The target was a winged helix-turn-helix transcriptional regulator from Actinomycetes.

Target sequence: MALPRTYESQNCSIARSLEVVGDRWTLLVIRSAFEGVRRFDDFQDVLGVARNVLTDRLNRLCDEGIMRRVPYQVRPERHEYRLTRKGVELWPAMMTLLMWGDRHYAPEGAPGDRRPSGL

Starting nanobody, numbered sequentially along the chain: QVQLQESGGGLVQAGGSLRLSCAASGSTFGIYAMGWYRQAPGKLRELVAAILDDGATIYADSVKGRFTISRDNAKNTVYLQMNSLKAEDTAVYYCNAVADPDGNWIQYWGQGTQVTVSS

The two are predicted to dock like this:
Amino acid sequence: MALPRTYESQNCSIARSLEVVGDRWTLLVIRSAFEGVRRFDDFQDVLGVARNVLTDRLNRLCDEGIMRRVPYQVRPERHEYRLTRKGVELWPAMMTLLMWGDRHYAPEGAPGDRRPSGL
Amino acid sequence: QVQLQESGGGLVQAGGSLRLSCAASGSTFGIYAMGWYRQAPGKLRELVAAILDDGATIYADSVKGRFTISRDNAKNTVYLQMNSLKAEDTAVYYCNAVADPDGNWIQYWGQGTQVTVSS
């Protein structure tokens, strides 16, 4: 029997959070939004992710109220993706994860120079 | 719009102390986090310290125990007290804010202030 694709049996807030932001690319979409990326094509250019995957991630983030769509053109209708307050509250977790990743997994550079790039 | 103005940089001997200040002005409602990044020549910009609107703090490992971030809510100002300075602390220090003055959460940056630690 295949393992479940959800964490329903885990009954913890980390598991519940991962149901929302735990899919591949999702946290990188959020990071890009903090760095000012707003439009679908710009997300795709920065991340190099397949269009259908990016669509799914952005739709899910909007459904969860982490991001929202803001129109900037009417004909044809085009919109930006902007972070909400709920989305911004992920910033400390992302910074801590970035720092942990830099400490343990950053590519080797000059001796003593393993500091992370900012968000 | 949010404007950030740094002050307090300069030349200091190793082992010395320096205090940076960053005042936020403009549409300062909706500031979620303020903090400091630094960038040395030929290196990537890295987080030094941040303070959230609830008072929680984040520090880079390289500065823990030596640097203290604090804020004065009445002045919309954050401070970075830098003690036991080392040559590797030499960098341009940038004030940063995560804010939503226009319904779009984004990072804002100051112009930077030079900190030089001589041996």
């Amino acid at each position: 029997m295949a393992l479940p694709r959800t964490y329903e049996s885990q009954n913890c807030s980390i598991a519940r959070s991962l149901e929302v932001v735990g899919d591949r690319w999702t946290l990188l979409v959020i990071r890009s939004a903090f760095e000012g990326v707003r439009r679908f094509d710009d997300f795709q250019d920065v991340l190099g992710v397949a269009r259908n995957v990016l669509t799914d991630r952005l739709n899910r983030l909007c459904d969860e109220g982490i991001m929202r769509r803001v129109p900037y053109q009417v004909r044809p209708e085009r919109h930006e993706y902007r972070l909400t307050r709920k989305g911004v509250e992920l910033w400390p977790a992302m910074m801590t994860l970035l720092m942990w990743g830099d400490r343990h997994y950053a590519p080797e550079g000059a001796p003593g120079d393993r500091r992370p790039s900012g968000l | 719009q949010v404007q950030l103005q740094e002050s307090g940089g300069g030349l200091v001997q190793a082992g010395g102390s320096l205090r940076l200040s960053c005042a936020a002005s403009g549409s300062t409602f909706g500031i979620y986090a303020m903090g400091w990044y630094r960038q040395a020549p030929g290196k990537l910009r890295e987080l030094v310290a941040a303070i959230l609107d609830d008072g929680a703090t984040i520090y880079a490992d390289s500065v823990k125990g030596r640097f203290t971030i604090s804020r004065d809510n009445a002045k919309n100002t954050v401070y970075l007290q830098m003690n036991s300075l080392k040559a590797e602390d030499t960098a341009v220090y940038y004030c940063n804010a995560v804010a939503d003055p226009d319904g779009n959460w984004i990072q804002y940056w100051g112009q930077g202030t030079q900190v030089t630690v001589s041996s």

All structures and outcomes here were computed, not measured.

The first mutant made three swaps in the binder's CDR3: Val98→Gln, Gly103→Gln and Trp105→Ile. Val98 had touched target Phe34 and Trp91, the Gly103 backbone had hydrogen-bonded to target Arg68, and Trp105 had covered target Leu83, Thr84, Arg85 and Val88. The predicted consequence for complex formation was a large loss. No reliable pose emerged, perhaps because a polar side chain and a smaller one covered this largely nonpolar patch poorly.

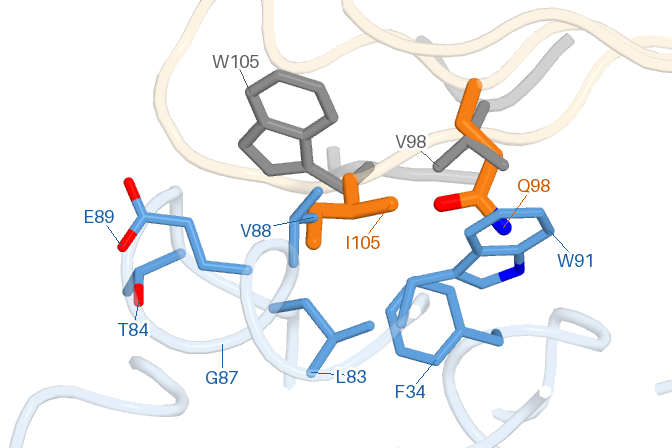
Trp105→Ile and Val98→Gln overlaid on the starting pose near target Phe34, Val88 and Trp91, with old side chains gray, new ones orange and target residues blue. In every panel, a dashed line is a polar contact in that particular model; the text goes by what most predictions agree on, which may be fewer bonds.

Tyr32→Asn in CDR1 came with Asn104→Trp in CDR3. Tyr32 had rested against target Arg85, Val88, Glu89 and Pro92, and Asn104 against target Arg38 and Arg82. Following these swaps, the modelled complex was far less stable. The binder could not be placed with confidence; losing the ring or crowding the arginines might each have contributed.

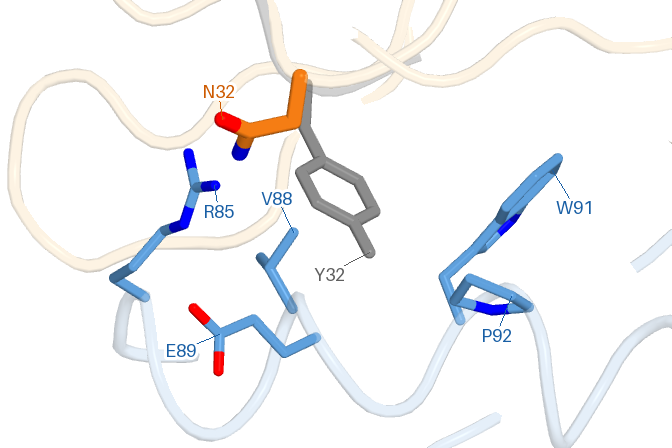
Tyr32→Asn overlaid on the starting pose near target Arg85, Val88 and Pro92.

Val98→Phe alone enlarged the side chain facing target Phe34 and Trp91. It made for a better predicted binder and became the incumbent. The ring kept both contacts and reached target Val88, probably filling hydrophobic space that valine had left open. Binder Gln107 lost its hydrogen bond to the backbone of target Leu119.

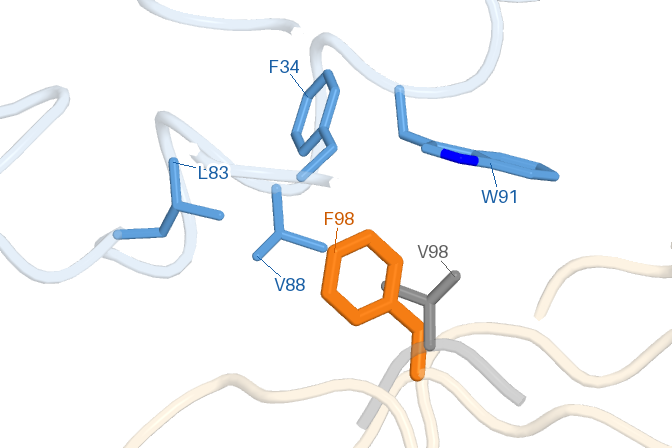
Val98→Phe among target Phe34, Val88 and Trp91.

Thr28→Ile, Phe98→Val and Gln107→Pro came together. Thr28 had made no steady contact, Phe98 had occupied the hydrophobic patch, and Gln107 had hydrogen-bonded to the backbone of target Phe34. Predicted binding went down sharply. Valine touched only target Val88, and proline, which has no hydrogen-bond donor, merely grazed the surface. Both losses plausibly mattered.

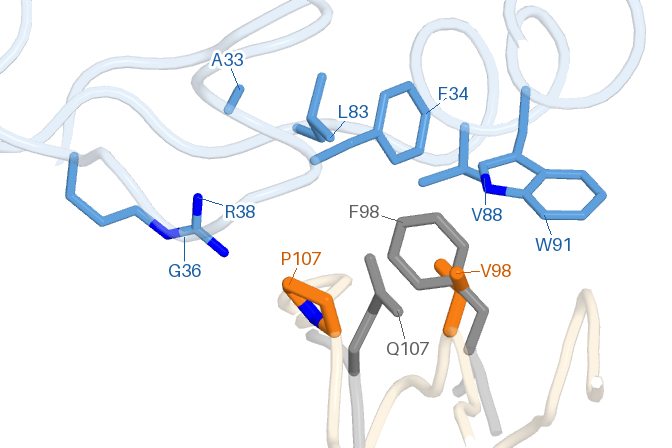
Phe98→Val and Gln107→Pro near target Phe34, Val88 and Trp91.

In CDR2, Asp53→Asn and Ile58→Gln replaced, respectively, a salt-bridge partner of target Arg85 and a nonpolar neighbour of target Pro92 and Met99. The model indicated a much weaker interface. It gave no dependable pose, so the cost of removing the charge could not be separated from that of adding polarity at position 58.

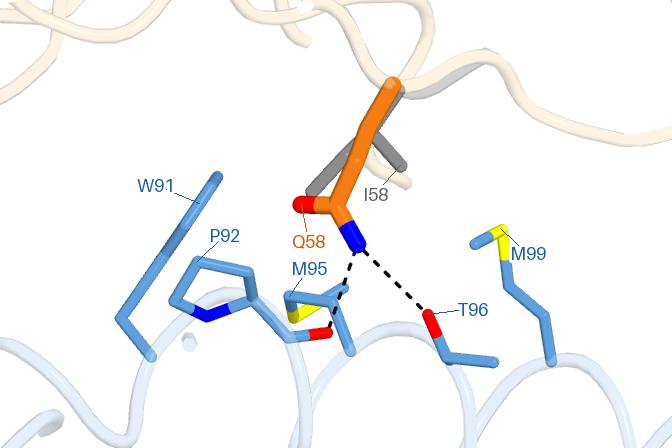
Ile58→Gln near target Pro92, Met95 and Met99.

Tyr32→Arg was paired with Leu52→Ile. Tyr32 had lain along the target's helical surface from Arg85 to Pro92, and Leu52 against target Trp91 and Pro92. The mutant was predicted to be far looser than the incumbent. Its placement was uncertain, though a new positive charge near target Arg85 was a plausible liability.

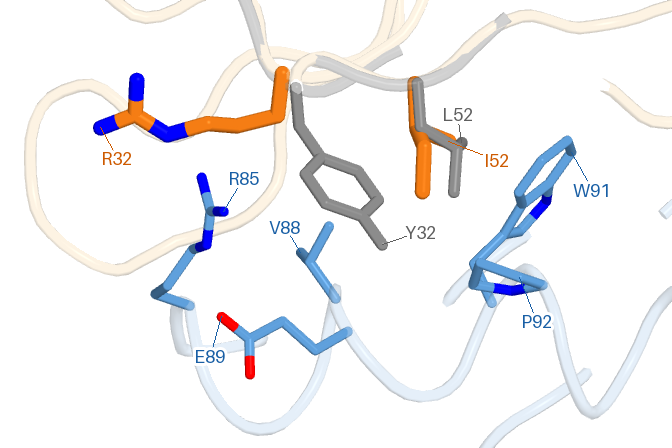
Tyr32→Arg and Leu52→Ile overlaid on the incumbent's pose near target Arg85, Trp91 and Pro92.

Gly103→Val, Trp105→Gln and Ile106→Thr altered CDR3. The backbones of Gly103 and Trp105 had bonded to target Arg68 and Arg38, respectively, while Ile106 had only brushed that Arg38. The computed effect on complex formation was a large loss. No trustworthy pose resulted. Losing tryptophan's broad contact around target Leu83 and Val88 was a likely contributor, though never tested alone.

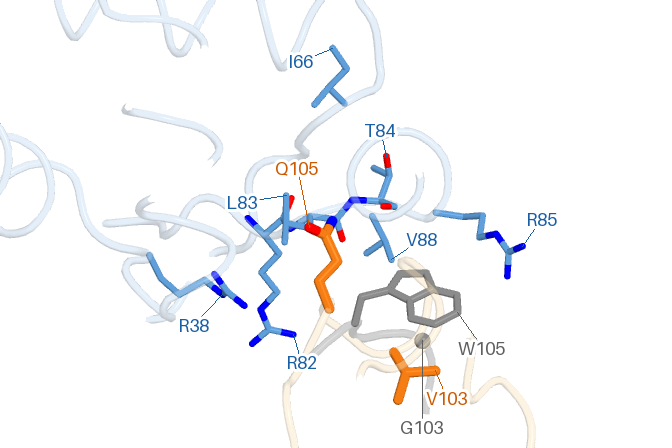
Trp105→Gln and Gly103→Val overlaid on the incumbent's pose near target Arg38, Leu83 and Val88.

Tyr32→Arg and Asp53→Ser changed two neighbours of target Arg85, one packed against it and one paired with its charge. The resulting complex was predicted to be far less stable. Its geometry was unresolved, but adding a positive charge while removing a negative one could have made this region repulsive.

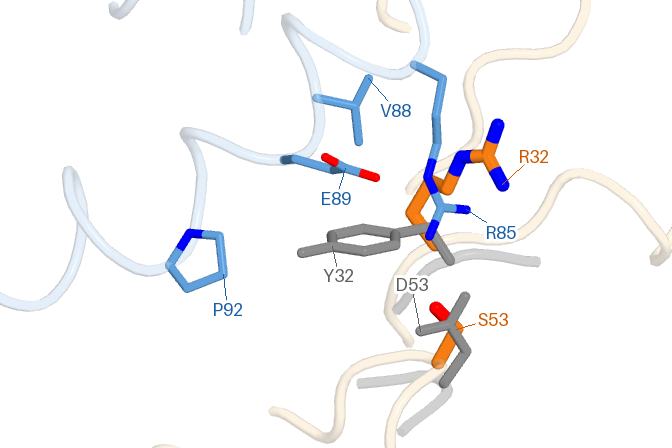
Tyr32→Arg and Asp53→Ser overlaid on the incumbent's pose near target Arg85 and Glu89.

Leu52→Tyr, Gly103→Ser and Gln107→Lys changed the residue lying on target Trp91 and Pro92 and those bonded to target Arg68 and Phe34. They made for a much worse predicted binder. Tyrosine kept leucine's contacts, but both hydrogen bonds disappeared, and binder Ile58 traded target Pro92 for Met95. The lost bonds, or a shift to accommodate tyrosine, may have been responsible.

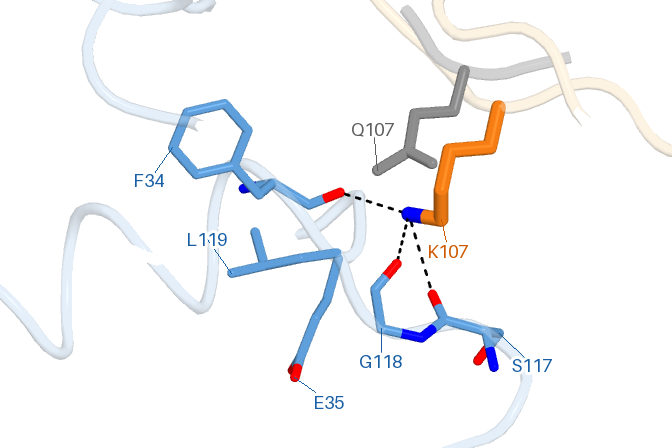
Gln107→Lys near target Phe34, Glu35 and Leu119.

Gln107→Glu alone replaced the amide bonded to the backbone of target Phe34. Expected binding went down. Glutamate made only glancing contact there, presumably because it has glutamine's shape but cannot donate a hydrogen bond to a backbone carbonyl.

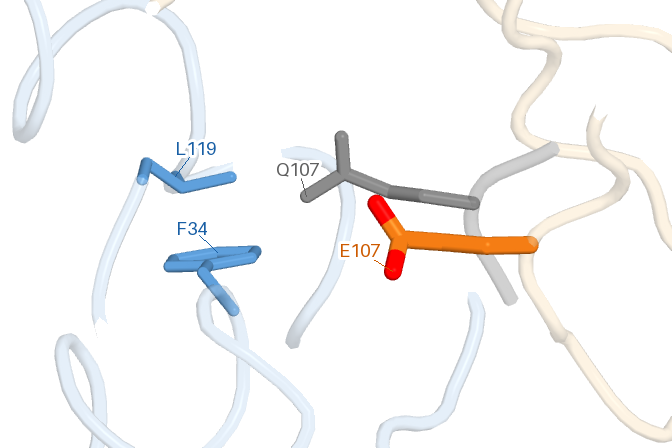
Gln107→Glu near target Phe34 and Leu119.

Tyr32→Phe removed a hydroxyl from the ring on target Arg85, Val88, Glu89 and Pro92, while Phe98→Trp enlarged the ring on target Phe34, Val88 and Trp91. The model indicated a stronger interface, and both swaps were carried forward. Phe32 kept tyrosine's contacts, and Trp98 added target Leu83. Fuller hydrophobic packing was the likely reason, although neither swap was isolated.

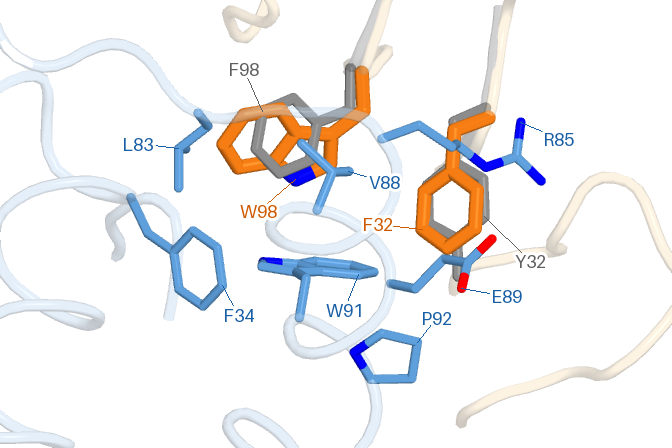
Tyr32→Phe and Phe98→Trp among target Phe34, Leu83, Val88 and Trp91.

Trp98→Val, Pro101→Val and Gln107→Glu changed the large ring in the hydrophobic patch, a proline without steady contact, and the amide bonded to target Phe34. Binding was predicted to be far looser than the incumbent's. No pose was convincing, but the mutant had given up both bulk and a hydrogen-bond donor that earlier single swaps had favoured.

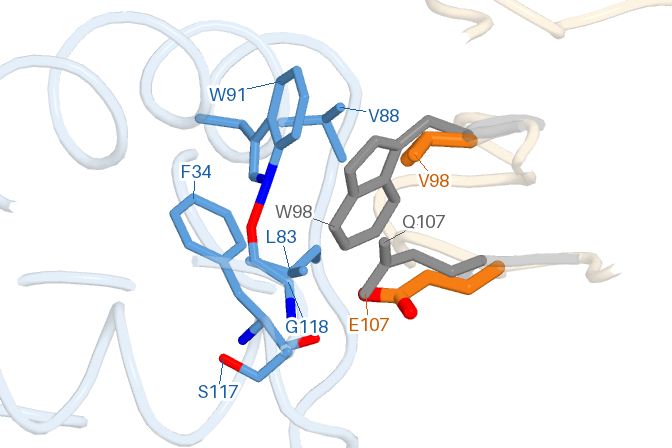
Trp98→Val and Gln107→Glu overlaid on the incumbent's pose near target Phe34 and Trp91.

Phe32→Pro, Gly103→Ala and Ile106→Gln replaced the ring on the target's helical surface, the glycine bonded to target Arg68 and a marginal neighbour of target Arg38. The predicted result was a large loss in complex formation. The binder had no clear placement, as in every earlier mutant lacking an aromatic residue at 32, which suggested that the ring mattered.

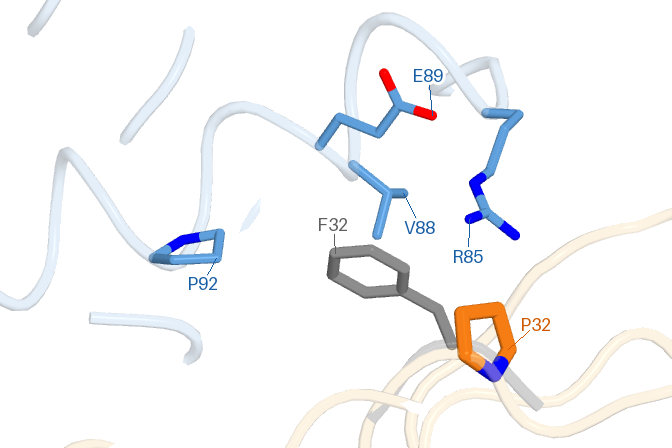
Phe32→Pro overlaid on the incumbent's pose near target Arg85, Val88 and Pro92.

Asp53→Glu lengthened the acid paired with target Arg85, and Gly103→Leu added a side chain where the backbone met target Arg68. Afterwards, the modelled complex was less stable. Both interactions survived, but binder Trp105 lost its backbone hydrogen bond to target Arg38, hinting that CDR3 had shifted.

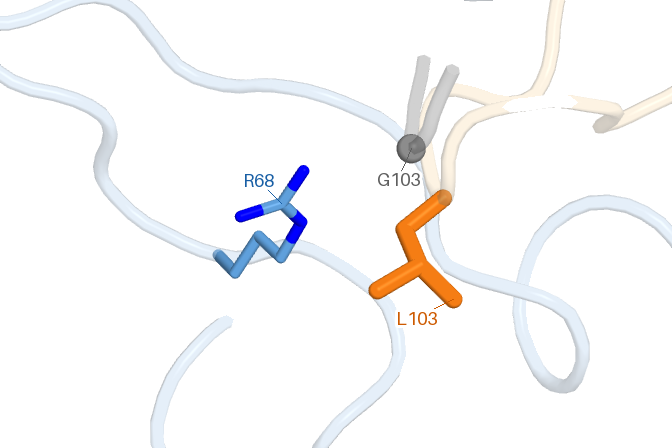
Gly103→Leu beside target Arg68.

Leu52→Pro and Asp53→Glu changed adjacent residues that had touched target Trp91 and Pro92 and bridged to target Arg85, respectively. They made for a worse predicted binder. The salt bridge persisted, but proline no longer reached target Trp91. Reduced packing or a poorer fit of the longer acid could have explained the decline.

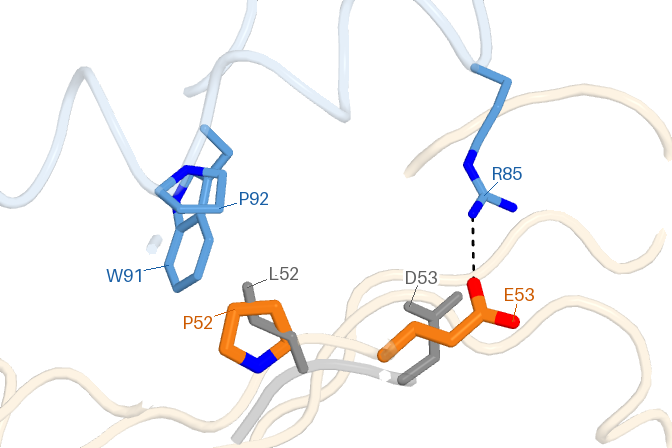
Leu52→Pro and Asp53→Glu near target Arg85, Trp91 and Pro92.

Trp98→Val and Gln107→Met replaced the ring and the amide that both met target Phe34. Computed binding went down steeply. Methionine packed against target Phe34 and Leu119 and bonded to the former through its own backbone, but valine missed target Leu83 and Val88. Binder Ile58 also lost target Met99, and binder Trp105 its bond to target Arg38. Methionine's contacts apparently could not compensate.

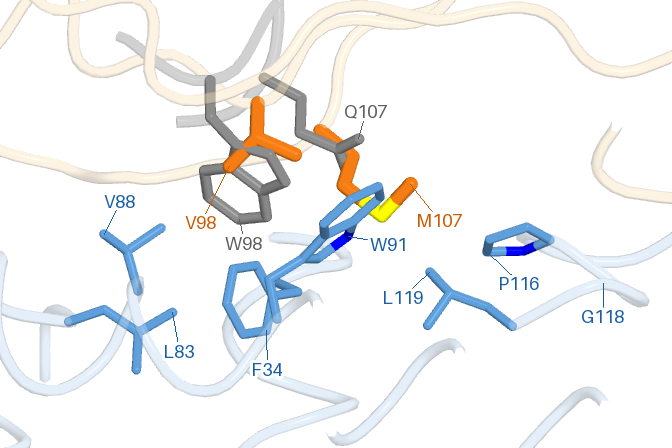
Trp98→Val and Gln107→Met near target Phe34, Trp91 and Leu119.

Gly30→Glu in CDR1 was combined with Gly103→Asp and Ile106→Gly. Gly30 had lacked a steady contact, Gly103 had bonded to target Arg68, and Ile106 had grazed target Arg38. The model indicated a stronger interface, and this mutant became the incumbent. Glu30 formed a salt bridge with target Arg85, and Asp103 formed one with target Arg68 while keeping its backbone bond. Gly106 remained peripheral. Charge pairing probably helped, though no single swap could be credited.

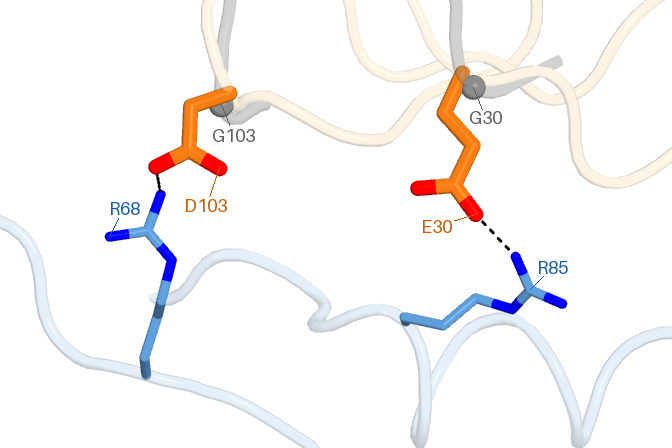
Gly103→Asp and Gly30→Glu with target Arg68 and Arg85.

Thr28→Ile and Gln107→Glu changed a residue without steady contact and the amide bonded to target Phe34. Predicted binding was about on par with the incumbent, which was retained. The hydrogen bond vanished, while binder Ala33, Leu44 and Ile58 gained contacts with target Trp91, Arg114 and Thr96, respectively. These may have offset the penalty that Glu107 had shown alone.

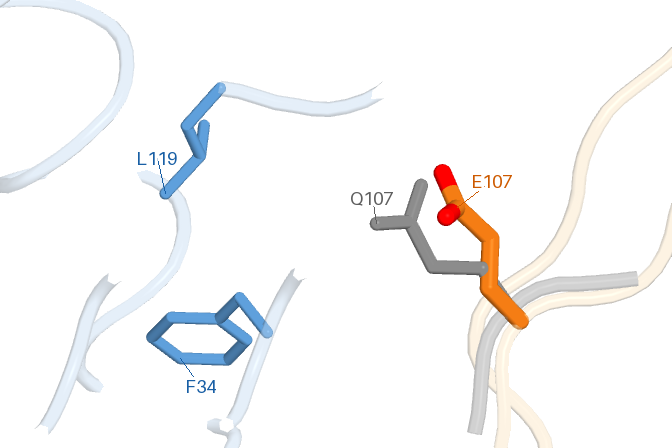
Gln107→Glu beside target Phe34 and Leu119.

Glu30→Gln, Asp102→Gln and Asn104→Asp redistributed charge. Glu30 had bridged to target Arg85, Asp102 had skimmed target Arg82, and Asn104 had rested against that same Arg82. The predictions showed little difference in complex formation, and the incumbent stayed. Neither glutamine made steady contact, but Asp104 formed salt bridges with target Arg38 and Arg82, possibly balancing the one lost at position 30.

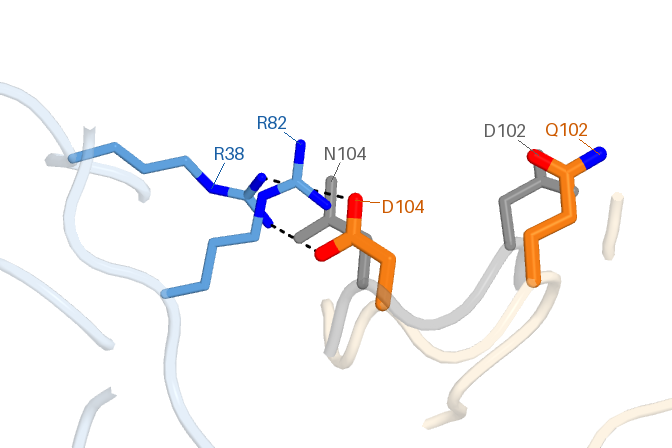
Asn104→Asp and Asp102→Gln near target Arg38 and Arg82.

The best design carried Gly30→Glu, Tyr32→Phe, Val98→Trp, Gly103→Asp and Ile106→Gly. It was predicted to bind far better than the starting nanobody, with a confidently modelled interface.

Final sequence: QVQLQESGGGLVQAGGSLRLSCAASGSTFEIFAMGWYRQAPGKLRELVAAILDDGATIYADSVKGRFTISRDNAKNTVYLQMNSLKAEDTAVYYCNAWADPDDNWGQYWGQGTQVTVSS

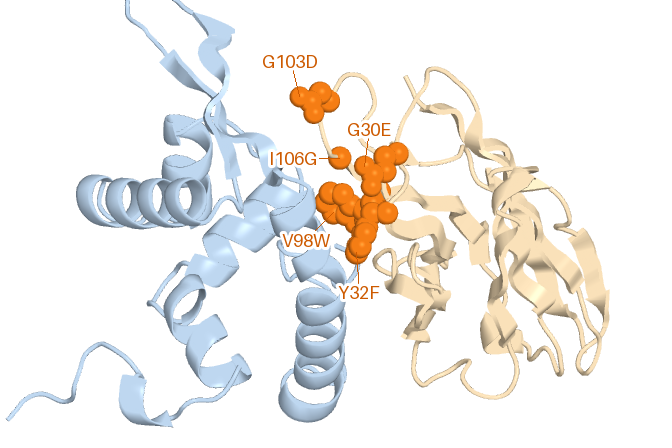
The whole final complex, with the target pale blue, the binder pale orange and side chains that differ from the start as orange spheres.

Overall, the predictions favoured an aromatic core around target Val88: Phe or Tyr at binder position 32, a large ring at 98 reaching target Phe34 and Trp91, and Trp at 105. Beside it, they favoured keeping binder Leu52 and Ile58 as nonpolar cover for target Trp91, Pro92 and Met99. At the rim, they favoured acids facing the target's arginines, with binder Glu30 and Asp53 at Arg85 and binder Asp103 at Arg68. Glutamine was the safest choice at binder position 107, although its hydrogen bond was dispensable in one mutant.

The predictions argued against removing the rings at binder positions 32, 98 or 105, placing positive charge near target Arg85, and disturbing the CDR2 residues at 52, 53 and 58. Only positions 98 and 107 were changed alone, so the other preferences were inferred from combined swaps.